Nanobody variants against a Treponema DUF2442 protein

The target was a DUF2442 domain-containing protein from Treponema: MHEKNGIVYSDNPEPMLTVLEIKHMYSGVYMVKFSNDQIRLFDSTILKGEVFEPLSRPEIYENPMLKYGIVTWNNGQIDCSPEYMYKNSYEYNKSEIVVA

The starting binder was a 126-residue nanobody: EVQLVESGGGLVQPGGSLRLSCAASGRIGRIIVDAWYRQAPGKGRELVAGIIFPGNTHYADSVKGRFTISRDNAKNTLYLQMNSLRPEDTAVYYCAAFLYDDSLGDRDLGNIYFYWGQGTLVTVSS

Backbone model:
Amino acid sequence: MHEKNGIVYSDNPEPMLTVLEIKHMYSGVYMVKFSNDQIRLFDSTILKGEVFEPLSRPEIYENPMLKYGIVTWNNGQIDCSPEYMYKNSYEYNKSEIVVA
Amino acid sequence: EVQLVESGGGLVQPGGSLRLSCAASGRIGRIIVDAWYRQAPGKGRELVAGIIFPGNTHYADSVKGRFTISRDNAKNTLYLQMNSLRPEDTAVYYCAAFLYDDSLGDRDLGNIYFYWGQGTLVTVSS
Repeated sequence: MHEKNGIVYSDNPEPMLTVLEIKHMYSGVYMVKFSNDQIRLFDSTILKGEVFEPLSRPEIYENPMLKYGIVTWNNGQIDCSPEYMYKNSYEYNKSEIVVA
Repeated sequence: EVQLVESGGGLVQPGGSLRLSCAASGRIGRIIVDAWYRQAPGKGRELVAGIIFPGNTHYADSVKGRFTISRDNAKNTLYLQMNSLRPEDTAVYYCAAFLYDDSLGDRDLGNIYFYWGQGTLVTVSS
């Protein structure tokens, strides 16, 4: 966070990153669309600690939710910030193959 | 339209090996081919293996240590190396693709489609 001309700015001059959509693929791996129009892969199994333990269960990791642009699970008891997800996400492999 | 073509299935004896390949083709902007599933007769499809990159792979417990998923990003070809095969590995194996259809102009995850190939049969028996 920084301030210029009485206006508070984030350390990133771009708009605050949010998650617009999330879709579960398998085993706690998700496709995530961010507010910067990037679609990336996030592997939630990197989330460690007691608060994240429920993410080991299919009924939890298969059911992500969005609350105000933040991904949550377990009725809001677990969340993950958009910036953390983005920084720890991967570009999916892209291919365009034209069949003659 | 996207086509996924699996190959490499067949009949093999217990303890044998097979390597499955999946190639994606079509007139589309983006696809993601990153997982193998299988379906034994009378059962639902189950995830066998998934990959984001070589250091991030996921396996069903029943295949860990025996199967290896990999991808050739230059060829957009997904592989499954199956070693120490057992009769319970008998199934139709499918690769799976998530496709982002940028022809719609909207970058909505609802425009990402889940595709299966036609499958390749693996039979493990004497």

The site combined target strand residues between E21 and D43 with the target's C-terminal loop, from Y90 onward. Initially, the binder's CDR3 lay against the strands, CDR1 mainly met the loop, and CDR2 touched both. Numbering is sequential along each chain and follows no antibody scheme.

All structures and binding changes here are computed predictions, not observations. Each step made one or two swaps in the parent, the best design up to that point.

Step 1, I31V/Y100R, was predicted to diminish binding. Binder I31 in CDR1 had rested on target S95, and binder Y100 in CDR3 on target I39. The variant could not be placed reliably, and neither swap could be blamed alone.

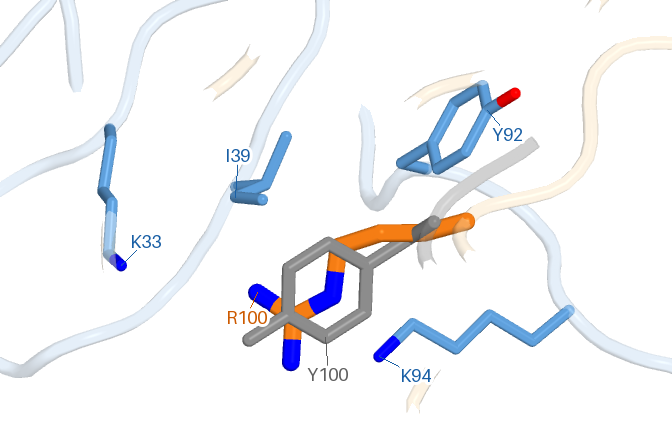
Y100R near target K33, I39, Y92 and K94, with the old side chain gray, the new one orange and target residues blue. In every panel, a dashed line is a polar contact in that particular model; the text follows the consensus of the predictions, so the two can differ.

In step 2, Y100V alone had a negative predicted effect, again without a dependable binding geometry. Valine is hydrophobic but short, so the tyrosine ring probably supplied the reach and flat surface needed to cover target I39.

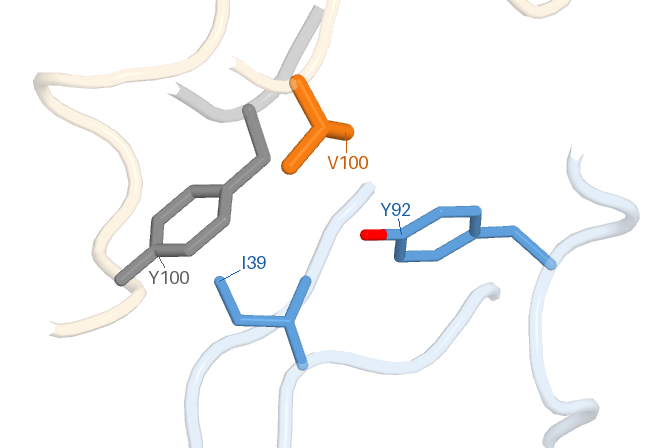
Y100V with target I39 and Y92.

Step 3, G50R in CDR2, was computed to be strongly unfavorable. The glycine had only grazed target Y26, and no convincing complex emerged with arginine. There was probably no room for a long, charged side chain.

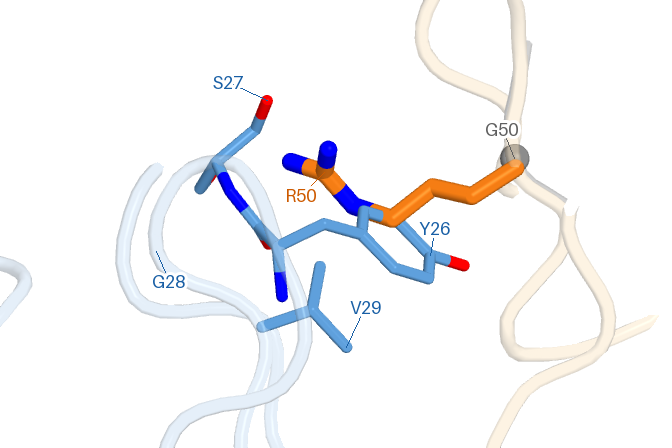
G50R laid onto the parent's pose, beside target Y26, S27, G28 and V29.

Step 4, R107N/D108T in CDR3, was predicted to boost binding, and the variant became the parent. Binder D108 had held a negative charge near target E21, whereas neutral threonine hydrogen-bonded to that glutamate. Binder N107 kept the arginine's hydrogen bonds to target K33 and the D37 backbone, added another to D37 and leaned on I39. Relief of repulsion plausibly helped, though the swaps were not separated.

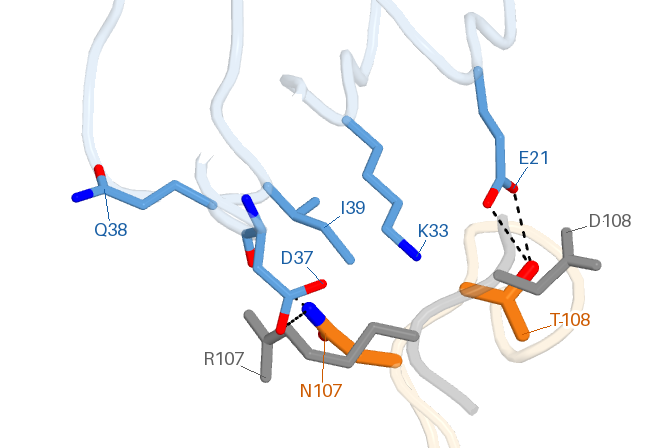
R107N/D108T among target E21, K33, D37, Q38 and I39.

For step 5, L109K in CDR3, the predicted effect was strongly negative. The leucine had nestled among target E21, I22, K23, M31, K33 and I39, with its backbone hydrogen-bonded to E21. Lysine held no lasting contact. Despite its charged residues, this patch seemed to offer a nonpolar seat, built partly from their hydrocarbon stems.

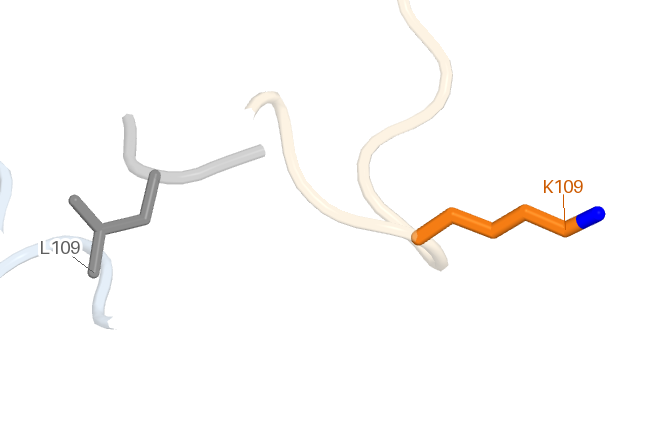
L109K with the old binder laid onto the new pose and no target residue near enough to draw.

Step 6, G26A in CDR1, was computed to be unfavorable. The glycine had shared a main-chain hydrogen bond with target V99, while alanine made no persistent contact. Glycine allows backbone angles that alanine resists, and the bond may have depended on them.

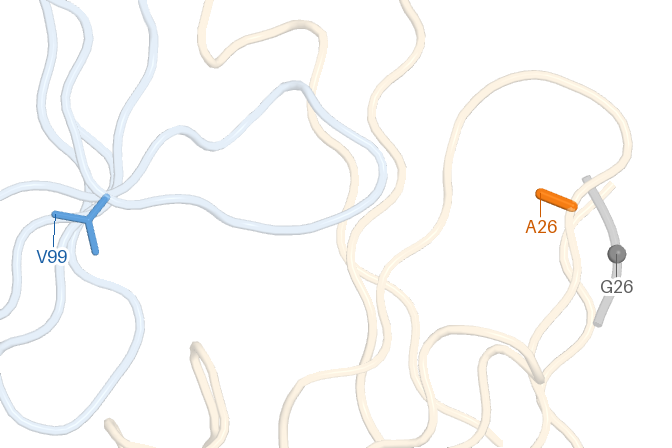
G26A beside target V99.

Step 7 paired I28V/N56D, with a negative predicted effect. Binder V28 in CDR1 settled against target I97, which isoleucine had only brushed. In CDR2, however, binder N56 had hydrogen-bonded to target D43, and aspartate put two negative charges together instead. That repulsion was the likelier cause.

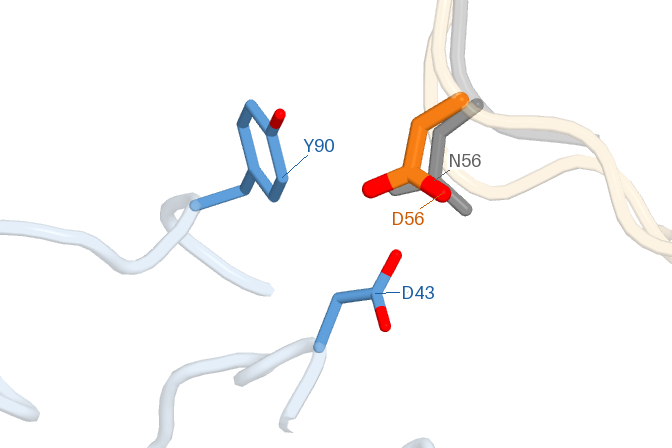
N56D with target D43 and Y90.

In step 8, V33A/F98Y was predicted to diminish binding. Binder V33 in CDR1 had pressed on target M25 and Y26, which alanine scarcely reached. Binder Y98 in CDR3 kept the phenylalanine's contact with target M25 and added M31. The lost valine packing may have outweighed this gain, although the new hydroxyl could also have carried a cost.

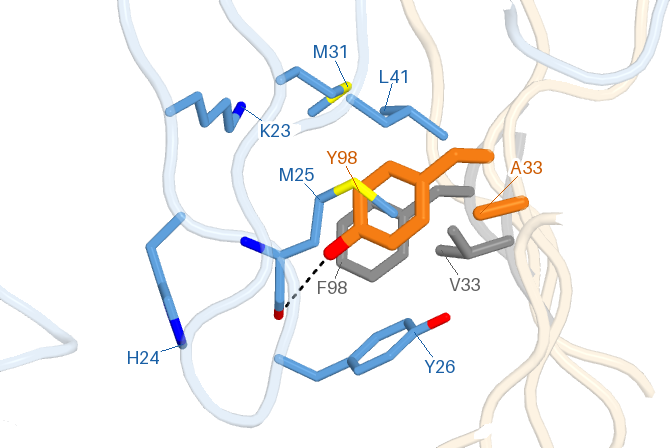
V33A/F98Y among target K23, H24, M25, Y26, M31 and L41.

Step 9, L109F, was computed to be highly unfavorable. The leucine's close fit around target M31 and I39 gave way to an uncertain placement of the binder. Hydrophobicity alone was apparently insufficient, perhaps because a rigid ring could not fit where branched leucine did.

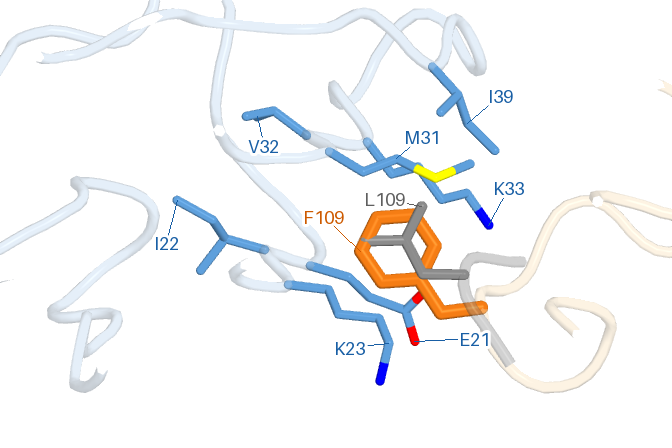
L109F with target E21, I22, K23, M31, V32, K33 and I39.

The predicted effect of step 10, I28V/I31W, was about neutral, and the parent was retained. Binder V28 again met target I97. Binder I31 had skimmed target N93 and S95, and tryptophan merely skimmed Y92 and N93, so its extra bulk seemed to go unused.

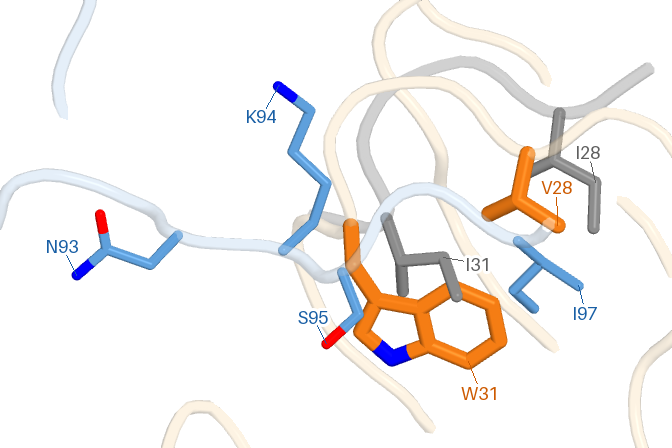
I28V/I31W near target N93, K94, S95 and I97.

Step 11, P54N in CDR2, was predicted to boost binding greatly and was carried forward. Proline had made no stable contact and asparagine only brushed target Y90, so direct contacts did not explain the gain. Elsewhere, binder F53 gained target L41 and binder R30 formed a backbone hydrogen bond to target Y92, while some other packing was lost. Removing proline's constraint may have let the loop settle better.

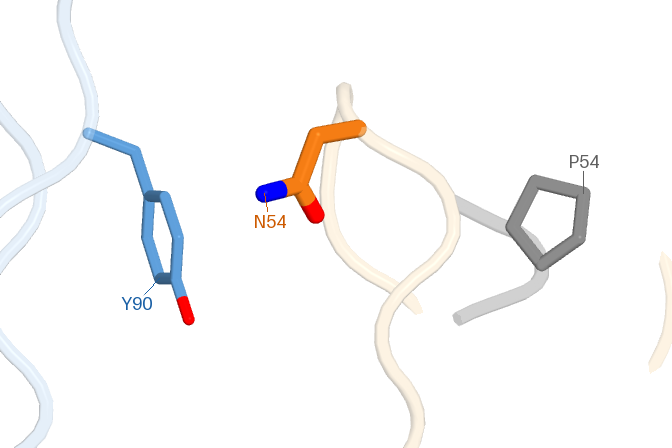
P54N near target Y90, with the old binder laid onto the new pose.

Step 12, N107D/L109F, had a strongly negative predicted effect, and its complex was uncertain. Binder N107 had hydrogen-bonded to target K33, D37 and K94, while L109 filled its seat on the strands. Aspartate might have repelled target D37, but L109F had already been very costly alone.

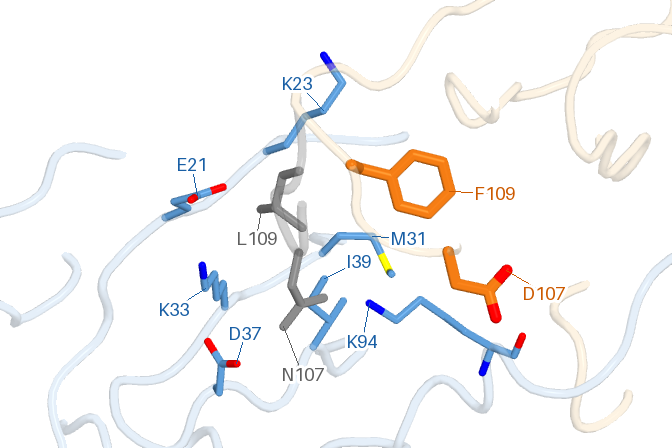
N107D/L109F laid onto the parent's pose, among target E21, K23, M31, K33, D37, I39 and K94.

In step 13, T108Y was predicted to diminish binding sharply. Tyrosine lay against target E21 without the threonine's hydrogen bond, and neighboring binder N107 lost its backbone bond to target K33. Both side chains carry a hydroxyl, but the shorter one apparently positioned it better.

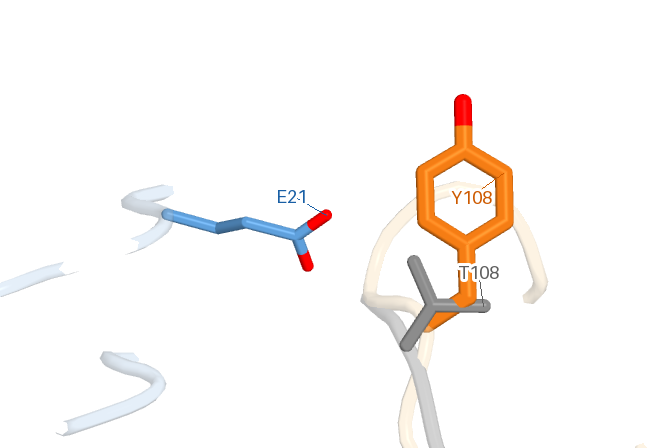
T108Y beside target E21.

Step 14, F53L in CDR2, was computed to be very unfavorable. The ring had spanned target L41, Y90, E91 and Y92, of which leucine kept only Y92. Binder R30 also lost its bond to target Y92. Bridging strand and loop seemed to require the broad aromatic face.

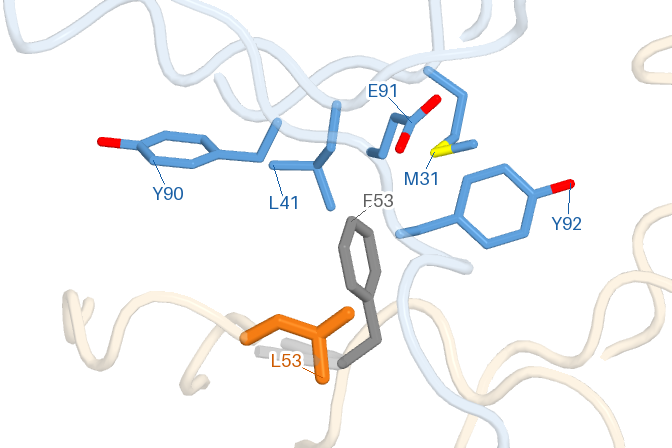
F53L with target M31, L41, Y90, E91 and Y92.

For step 15, I28P/I31L, the predicted effect was positive, giving a new parent. Binder L31 kept the backbone bond to target Y92, traded packing on V98 for I97 and V99, and paired its main chain with I97. Binder G29 likewise paired with target V99. Binder P28, like the isoleucine, hardly touched the target, but may have shaped CDR1 for this pairing. Neither swap could be credited alone.

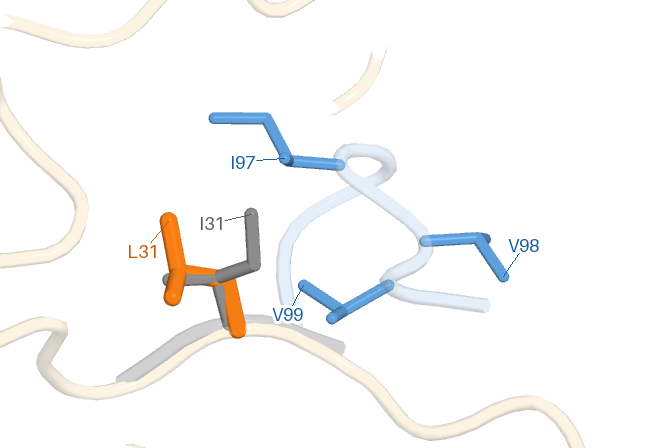
I31L against target I97, V98 and V99.

Step 16, L31D/L109D, was predicted to diminish binding severely, leaving no trustworthy complex. Binder L31 had covered target I97 and V99, and binder L109 the patch around target M31 and I39. Burying carboxylates there was probably costly, especially near target E21.

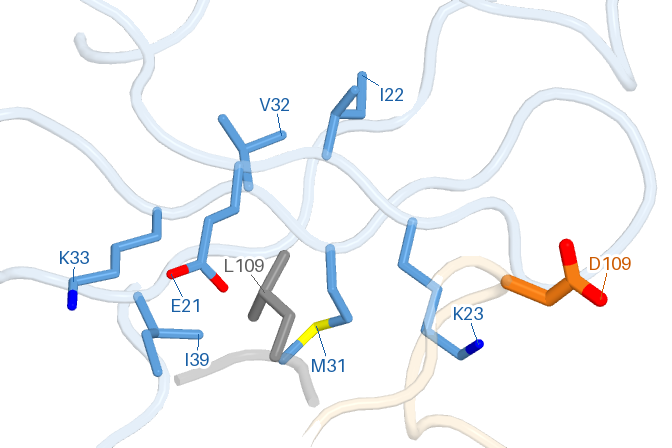
L109D laid onto the parent's pose, among target E21, I22, K23, M31, V32, K33 and I39.

The best design came from step 15 and carried I28P/I31L/P54N/R107N/D108T. It had a confidently modelled interface and was predicted to bind far better than the start: EVQLVESGGGLVQPGGSLRLSCAASGRPGRLIVDAWYRQAPGKGRELVAGIIFNGNTHYADSVKGRFTISRDNAKNTLYLQMNSLRPEDTAVYYCAAFLYDDSLGDNTLGNIYFYWGQGTLVTVSS

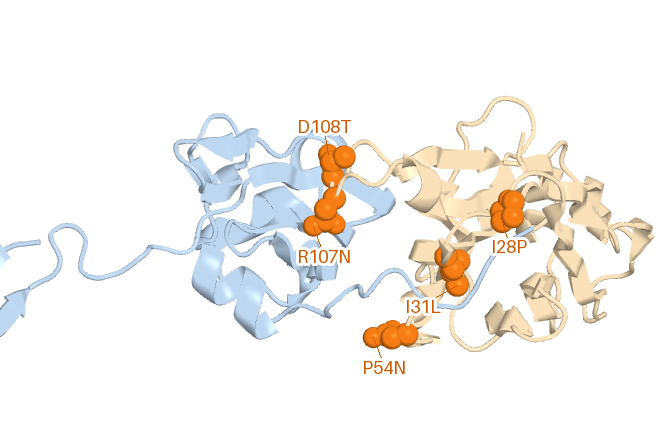
The final complex, with the target pale blue, the binder pale orange and side chains differing from the start as orange spheres.

On the target's strands, the predictions favored leucine at binder 109, seated around target M31 and I39, and compact, neutral hydrogen-bonding residues at binder 107 and 108, facing target D37 and E21. They also favored aromatic rings at binder 53 and 100, asparagine over proline at 54, and glycine at 26 and 50. Along the target's C-terminal loop, they preferred binder P28 and L31 together, with CDR1 paired to the target backbone. The features to avoid, by these predictions, were charge or an aromatic ring at binder 109, bulk at 50 or 108, smaller aliphatic side chains at 53 or 100, and probably acidic groups facing target E21 or D43.